Fitting a minibinder to a helical surface of Glr2080

A surface that mixes oily side chains with acidic ones poses a chemical problem: a binder has to cover the hydrophobic patches without stripping water from charges that it cannot pair. This site on Glr2080, a protein from Gloeobacter, is such a surface, with leucines and aspartates side by side on its helices. All structures and binding outcomes described here were computed from models, and none was measured.

Target sequence: MHMQKWGALPVALGLTFTLCGSAAAQVKADLALTRSLLRTDRQEVVARAMNLREKEGEVFWPLYREYQAEVTKLNDRFIPILDTVFENKPLGEPKAQQLIDEVLQIREDELKLKKTYVQKFRTVLPAPIVVRYFQLEDKLDAVDRFDLAGTIPLVK

Starting 68-residue minibinder: MRDERFERAIAQNQALIDRLSKIIERLKASSNNGGGSSETRRLIFILQYLIRQLRLSTKLLARYVFDD

Predicted complex (target, then binder):
């Protein structure tokens, strides 16, 4: 969740920007490298915090990667919302309603995704390990949400 | 060794922070000369967010966040 949320949202937006020539190619390479480093860093943090035995890790890591890929898809849905915020124009009634509805739908889909993956992890890991992992995800989410809340302006 | 991997990751994070910071400086200088666009503001926001994430990741790799 957090690694893909951290890297996917801003990197996806960066990939849509056009810069000319070799400068654009270097920016794209730096964004891709940032995304890769954040993914690798997060996996290392999770490995440290979970302290899994080898057998537990063998079943955990494939599901972890699958789950994080799905989280990335959800986080990409915030990109149009950020585009609207950074247009810096007053919102009309239909656009404001559309924004409210999409944010609520993303949150509902996040909960559904977590419920699905709690069940998937439980098929191969005992409950205490699964609780520990999703508690860790909540801790990392809280840090990211605090940072984003401090930097995203209120809509007009 | 695990400590060597952490040191390498931290060094890579810092090098990328430095490169992204220079891109931001150029974008800000260009914006001041020609006026800001919404696309430029978004790119600066994204780059600043990535730098904060790299710094946070560095702190987490150093085991700072999860000490009891």
């Amino acid at each position: 969740m957090h690694m893909q949320k951290w890297g996917a949202l801003p990197v996806a937006l960066g990939l849509t920007f056009t810069l000319c020539g070799s400068a654009a190619a270097q920016v794209k390479a730096d964004l891709a490298l940032t995304r890769s480093l954040l993914r690798t860093d997060r996996q290392e943090v999770v490995a440290r915090a979970m302290n899994l035995r080898e057998k537990e890790g063998e079943v955990f890591w494939p599901l972890y990667r699958e789950y994080q890929a799905e989280v990335t898809k959800l986080n990409d849905r915030f990109i149009p919302i950020l585009d609207t915020v950074f247009e810096n124009k007053p919102l009309g009634e239909p656009k404001a309603q559309q924004l409210i509805d999409e944010v609520l739908q993303i949150r509902e889909d996040e909960l559904k995704l977590k419920k699905t993956y709690v069940q998937k992890f439980r098929t191969v890991l005992p409950a205490p390990i699964v609780v520990r992992y999703f508690q860790l995800e909540d801790k990392l989410d809280a840090v990211d949400r605090f940072d984003l809340a401090g930097t995203i302006p209120l809509v007009k | 060794m695990r400590d060597e991997r952490f040191e390498r990751a931290i060094a890579q994070n810092q090098a990328l922070i430095d490169r992204l910071s220079k891109i931001i400086e150029r974008l800000k200088a260009s914006s001041n000369n020609g006026g800001g666009s919404s696309e430029t503001r978004r790119l600066i926001f994204i780059l600043q967010y990535l730098i904060r994430q790299l710094r946070l990741s560095t702190k987490l790799l150093a085991r700072y966040v999860f000490d009891d």

The binder laid two helices against the site. Each mutant carried several swaps and was compared with the parent sequence, meaning the best design up to that point.

The first mutant was I46L+S57H, both in the second helix. Binder I46 rested on target P10 and L13, while S57 hydrogen-bonded to target D41. The change seemed to hurt predicted binding badly. No reliable pose emerged, so neither the altered branching nor the bulkier histidine could be singled out.

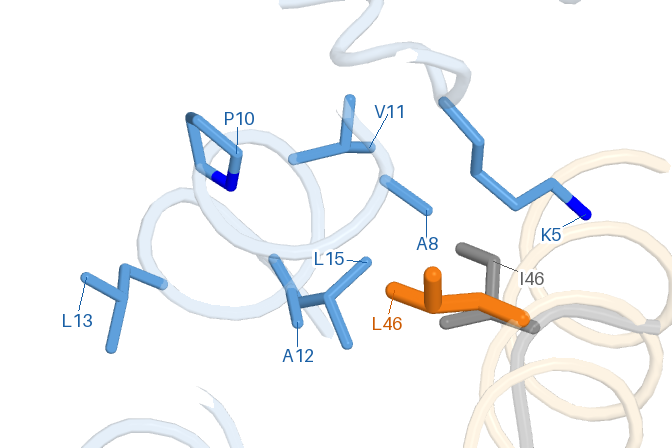
I46L near target P10 and L13, with the old side chain gray, the new one orange and target residues blue. In every panel, a dashed line is a polar contact in that particular model; the text follows the consensus of the predictions, so the two can differ.

In L20Y+L54Q, binder L20 on the first helix had grazed target D30 and T34, and L54 on the second had lain against target T34 and L38. The computed verdict was a severely impaired binder, with no dependable placement. Glutamine may have been too polar for that patch, or tyrosine too large for its slot.

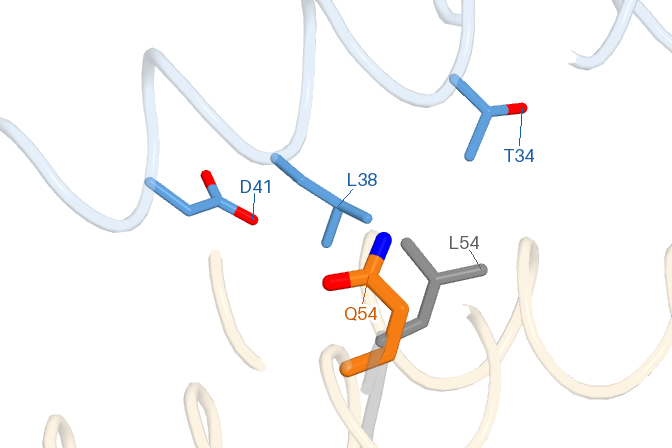
L54Q beside target T34, L38 and D41.

R42H+I46V+R52N changed binder I46 and two arginines: R42, salt-bridged to target D83, and R52, salt-bridged to target D147. The model said this weakened the interface. The pose was uncertain, but removing two positive charges opposite aspartates was a plausible cause.

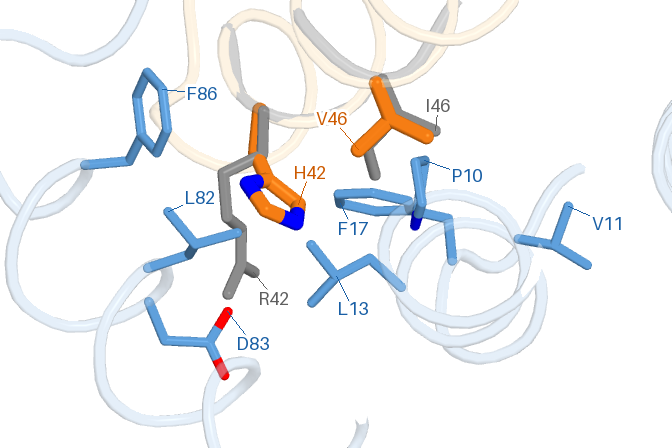
R42H and I46V, overlaid on the parent pose, near target P10, L13, D83 and F86.

Next came E39P+L50F. Binder E39, near the start of the second helix, had brushed target F17, and L50 had touched target P10, V11 and T34. The change seemed to help predicted binding, and the mutant became the parent sequence. P39 made no lasting contact, whereas F50 settled among target L31, T34, R35 and L38. Binder R41 gained a hydrogen bond to the backbone of target F86, and S57 lost its bond to target D41. The larger ring probably filled the patch better, although proline may also have contributed.

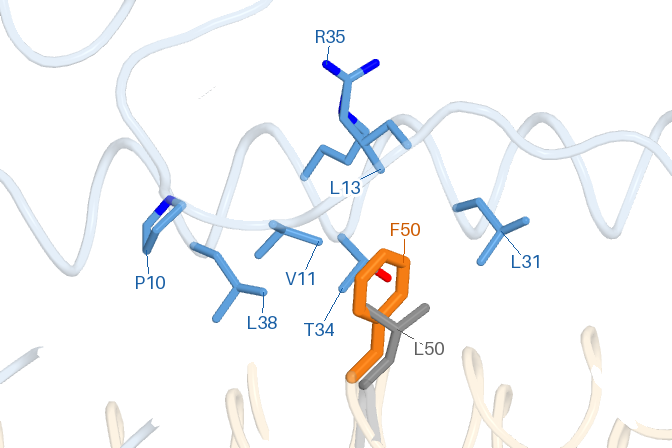
L50F among target L31, T34, R35 and L38.

R19I+S57D replaced binder R19, which paired with target D30, and S57, which still touched target D41. The predicted verdict was a greatly impaired binder. Without a trustworthy pose, the likely explanation was electrostatic: one swap removed a salt bridge, and the other put acid beside acid.

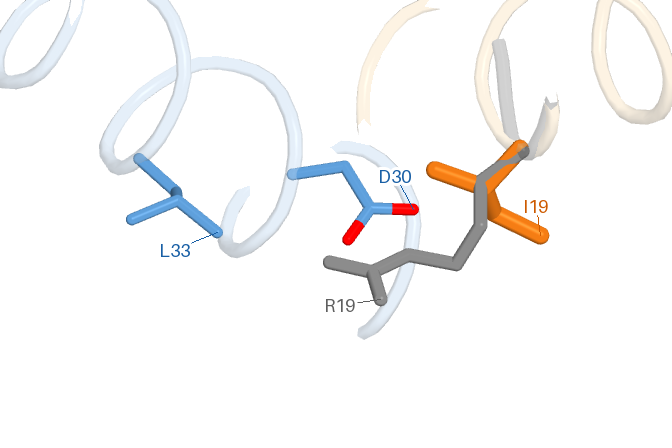
R19I, overlaid on the parent pose, near target D30 and L33.

In F45V+Q53K, binder F45 had contacted target F86, T151 and I152, while Q53 had touched target L38 and hydrogen-bonded to D144. The model said the pair strengthened the interface, and both swaps were kept. K53 retained the L38 contact and formed a salt bridge with target D144, as did binder R52. V45 sat against target L82, D83 and F86, and binder Y49 traded target D144 and L148 for I79 and L82. Giving the aspartate a charged partner plausibly helped, though neither swap was tested alone.

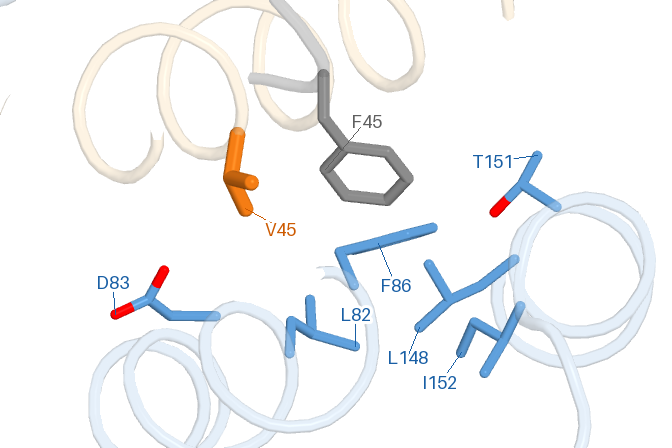
F45V with target L82, D83, F86, T151 and I152.

D3F+K53G+L54I altered binder D3, a loop residue paired with target R48, along with K53, paired with target D144, and L54, on target T34 and L38. The change seemed to hurt greatly in the prediction, and no pose was convincing. Two salt-bridging side chains were gone, and glycine may also have loosened the helix.

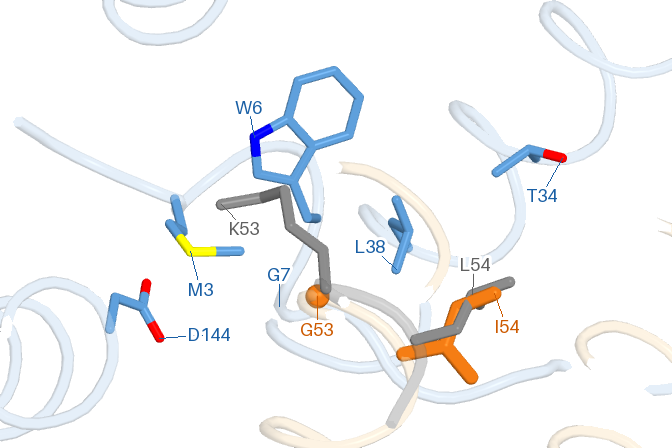
L54I and K53G near target T34, L38 and D144.

In N13W+S30Y+L61T, binder N13 had hydrogen-bonded to target D41, L61 had leaned on the same aspartate, and S30 had no regular partner. The modelled verdict was a much poorer binder that could not be placed reliably. Tryptophan may have crowded a spot suited to a small polar group.

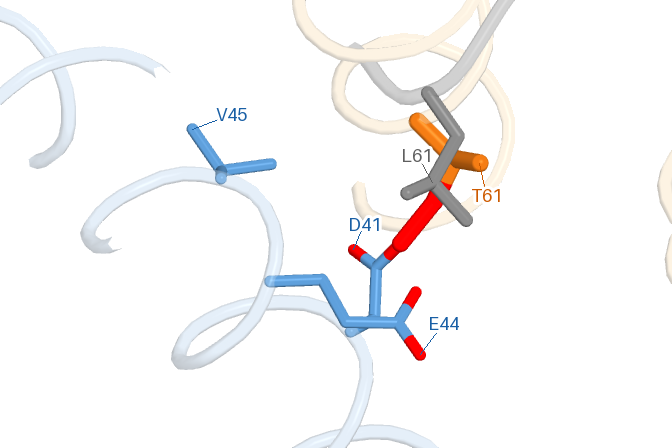
L61T beside target D41, E44 and V45.

S38F+R52I changed binder S38, which had no stable contact, and R52, which bridged target D144 and D147 and touched L148. The model said the interface weakened. F38 found no partner, and I52 kept only target L148. Binder K59 picked up target D147, but apparently the rearranged contacts did not make up for those lost.

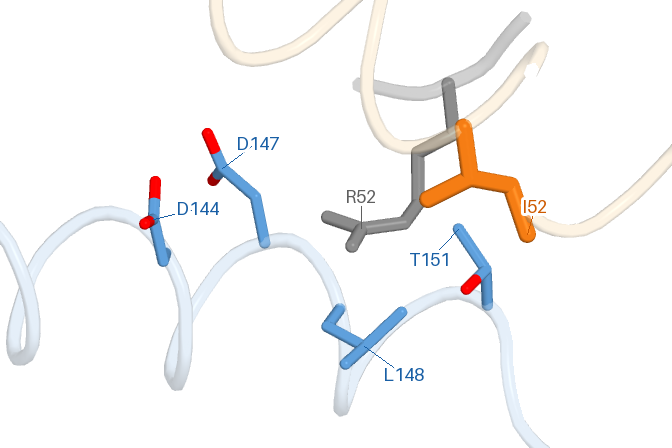
R52I with target D144, D147 and L148.

In D3N+L16M+S30E, binder D3 had paired with target R48, L16 had rested on target D30, L33 and T34, and S30 had been free. The change seemed to help modelled binding, so all three swaps entered the parent sequence. M16 covered target D30, L33 and L37, while N3 and E30 only skimmed target R48 and L19, respectively. Binder R41 gained a hydrogen bond to the backbone of target D83, and binder L43 reached target V27. Better overall seating may have outweighed the lost salt bridge.

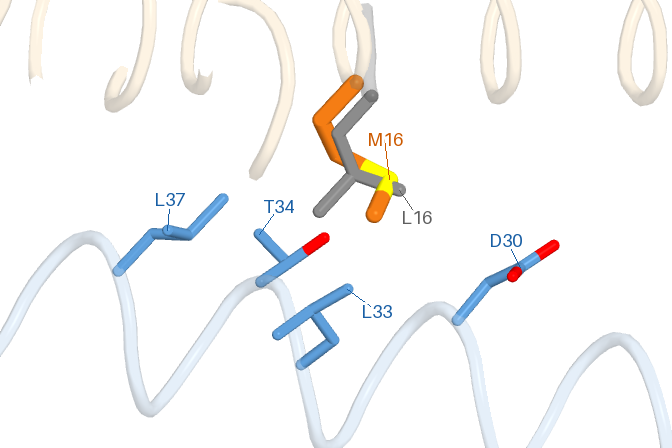
L16M among target D30, L33, T34 and L37.

R42Y+L61M replaced binder R42, which touched target L15 and paired with D83, and L61, which lay on target D41. The computed verdict was a heavily impaired binder with an unresolved pose. Since leucine to methionine is usually mild, the lost charge was the likelier cause.

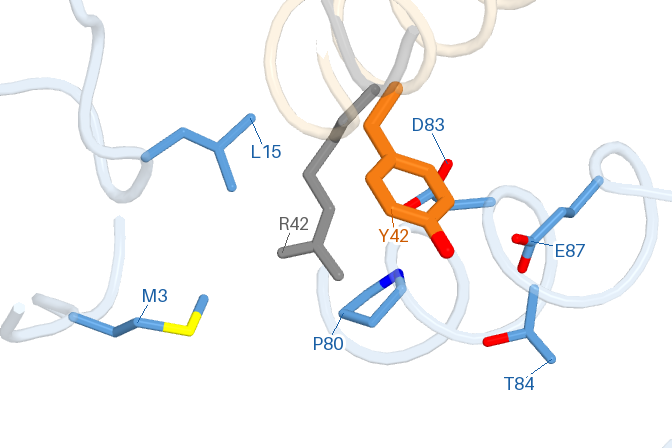
R42Y, overlaid on the parent pose, near target L15, D83 and E87.

In I23S+D68S, binder I23 had touched target V27, and the terminal D68 had paired with target R48. The model said the interface stayed about as strong, and the parent sequence was retained. S23 hardly reached the valine and S68 had no steady partner, suggesting that these outlying contacts contributed little.

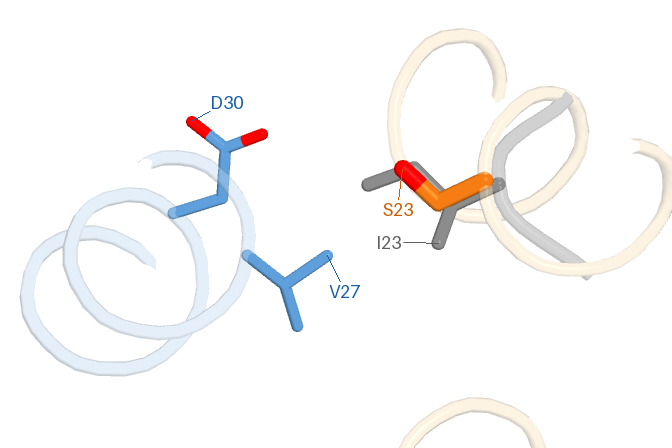
I23S near target V27 and D30.

S57H+L61Y changed two binder residues that sat on target D41, with S57 again hydrogen-bonded to it in this parent. The change seemed to hurt predicted binding severely. Both rings touched that aspartate, and H57 also met target L38, but the serine's hydrogen bond was gone. Binder F6 and Y64 lost their contacts with target E44 and R48, respectively, while V65 and F66 gained others. The added bulk probably shifted the binder into a poorer fit.

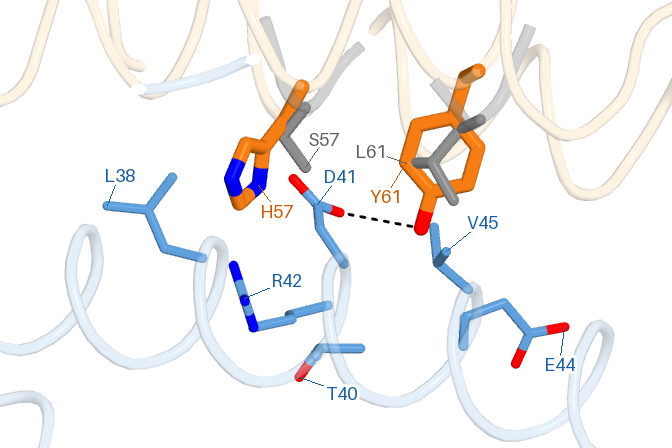
L61Y and S57H around target L38, D41 and E44.

In Q12E+M16A, binder Q12 had rested on target L37, and M16 on target D30, L33 and L37. The predicted verdict was an equivalent binder, and neither swap was kept. E12 held its contact, A16 only grazed target T34 and L37, and binder Y64 reached target A49. A long side chain at position 16 thus appeared dispensable, a warning against crediting methionine alone for the earlier gain.

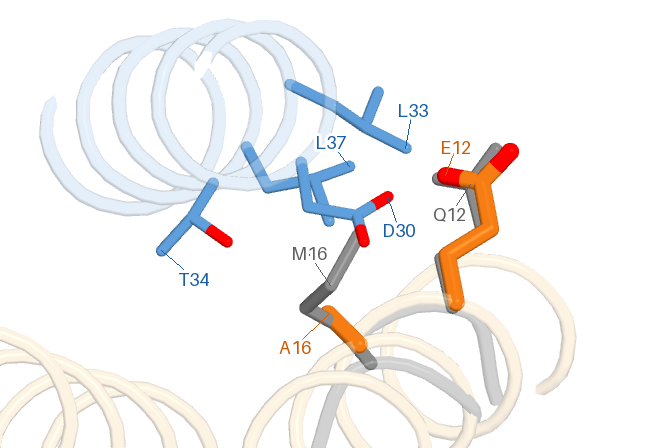
M16A and Q12E with target D30, L33, T34 and L37.

F50Y+R52F altered binder F50, in the patch spanning target L31 to L38, and R52, paired with target D144 and D147. The model said this weakened the interface. Y50 kept the packing and added a hydrogen bond to target R35. F52 lay on target D147, L148 and T151 with no salt bridges, although binder K59 paired with D147. Binder R41 also lost its bond to the target backbone. The lost polar contacts may have cost more than the new ones returned.

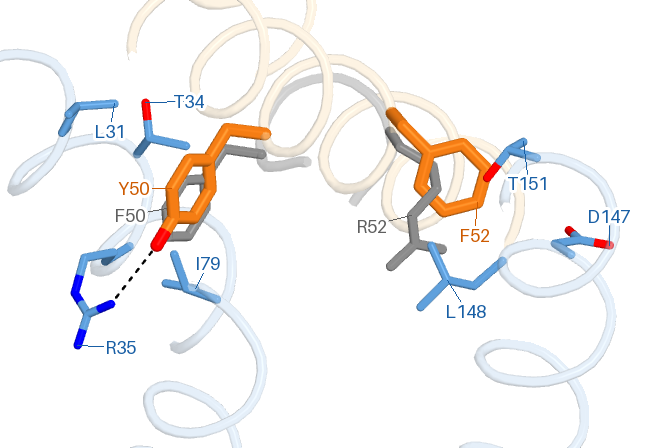
F50Y and R52F with target L31, R35, D147 and L148.

F50Y+K53H combined the same tyrosine swap with a change at binder K53, the partner of target L38 and D144. It seemed to hurt computed binding sharply, leaving no credible pose. The steeper fall than in the previous mutant pointed toward histidine, which is shorter than lysine and mostly uncharged.

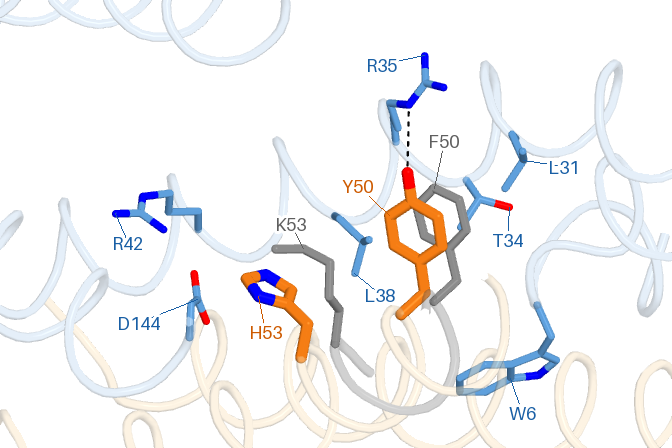
F50Y and K53H near target T34, R35, L38 and D144.

R5M+R42F removed the binder arginines that paired with target E44 and D83, respectively. The modelled verdict was a far weaker binder whose position was uncertain. Hydrophobic replacements presumably could not satisfy either acid.

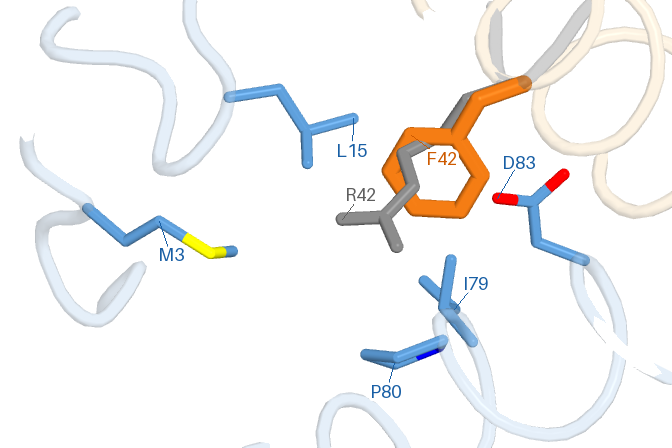
R42F, overlaid on the parent pose, near target L15, I79 and D83.

R5H+R41K+R42Q changed those two arginines and binder R41, which held both the side chain and backbone of target D83 and touched E87. The model said the interface weakened greatly, and it offered no firm pose. Lysine preserved one charge, but the largely neutral replacements at 5 and 42 probably sacrificed their salt bridges.

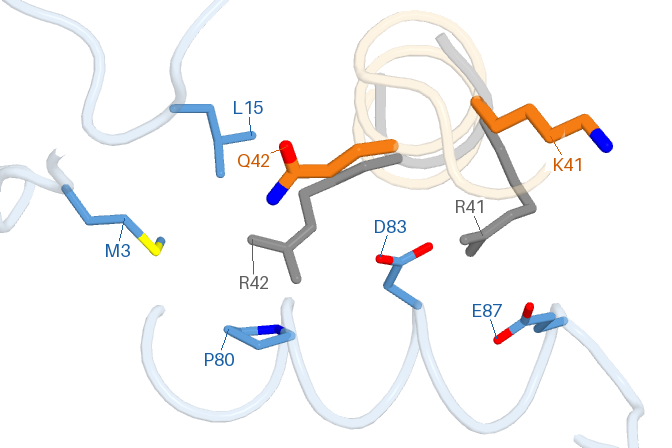
R42Q and R41K, overlaid on the parent pose, near target D83 and E87.

In A9L+R52T, binder A9 had just reached target D41, and R52 had bridged target D144 and D147. The change seemed to do almost nothing to predicted binding and was not kept. L9 met target E44, while T52 merely brushed target T151. Binder K59 paired with target D147, and binder Y49 and L60 gained target L148 and V45, respectively. The added packing may have offset the lost arginine.

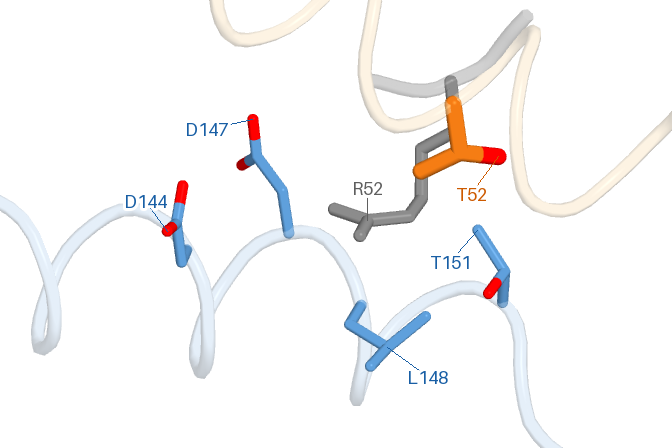
R52T with target D144, D147, L148 and T151.

The best design overall was therefore D3N+L16M+S30E+E39P+F45V+L50F+Q53K. It was predicted to bind far better than the start, with a confidently modelled interface.

Final sequence: MRNERFERAIAQNQAMIDRLSKIIERLKAESNNGGGSSPTRRLIVILQYFIRKLRLSTKLLARYVFDD

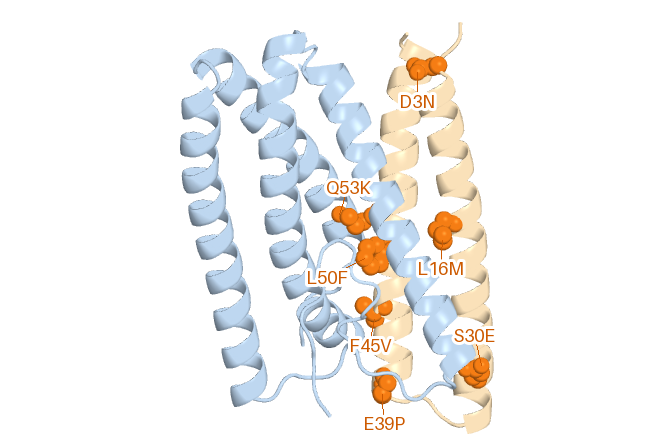
The final complex, with the target pale blue, the binder pale orange and side chains that differ from the start as orange spheres.

The predictions favored a binder whose second helix combined hydrophobic packing with well-placed positive charges, although grouped swaps left each position's role an inference. The preferred packing came from phenylalanine at binder position 50 and leucine at 54, over target T34 and L38, with valine at 45 and isoleucine at 46 nearby. The favored charges were binder K53 against target D144 and binder R41 and R42 against target D83, supported from the first helix by R5 and R19 against target E44 and D30. Around target D41, the models preferred the small hydrogen-bonding binder residues S57 and N13, with L61 alongside.

Binder positions 12, 16, 23 and 68 looked tolerant, and R52 looked useful but replaceable when other contacts compensated. The predictions argued against removing the charge at binder positions 42 or 53, making 54 polar, or placing bulky rings or another acid against target D41.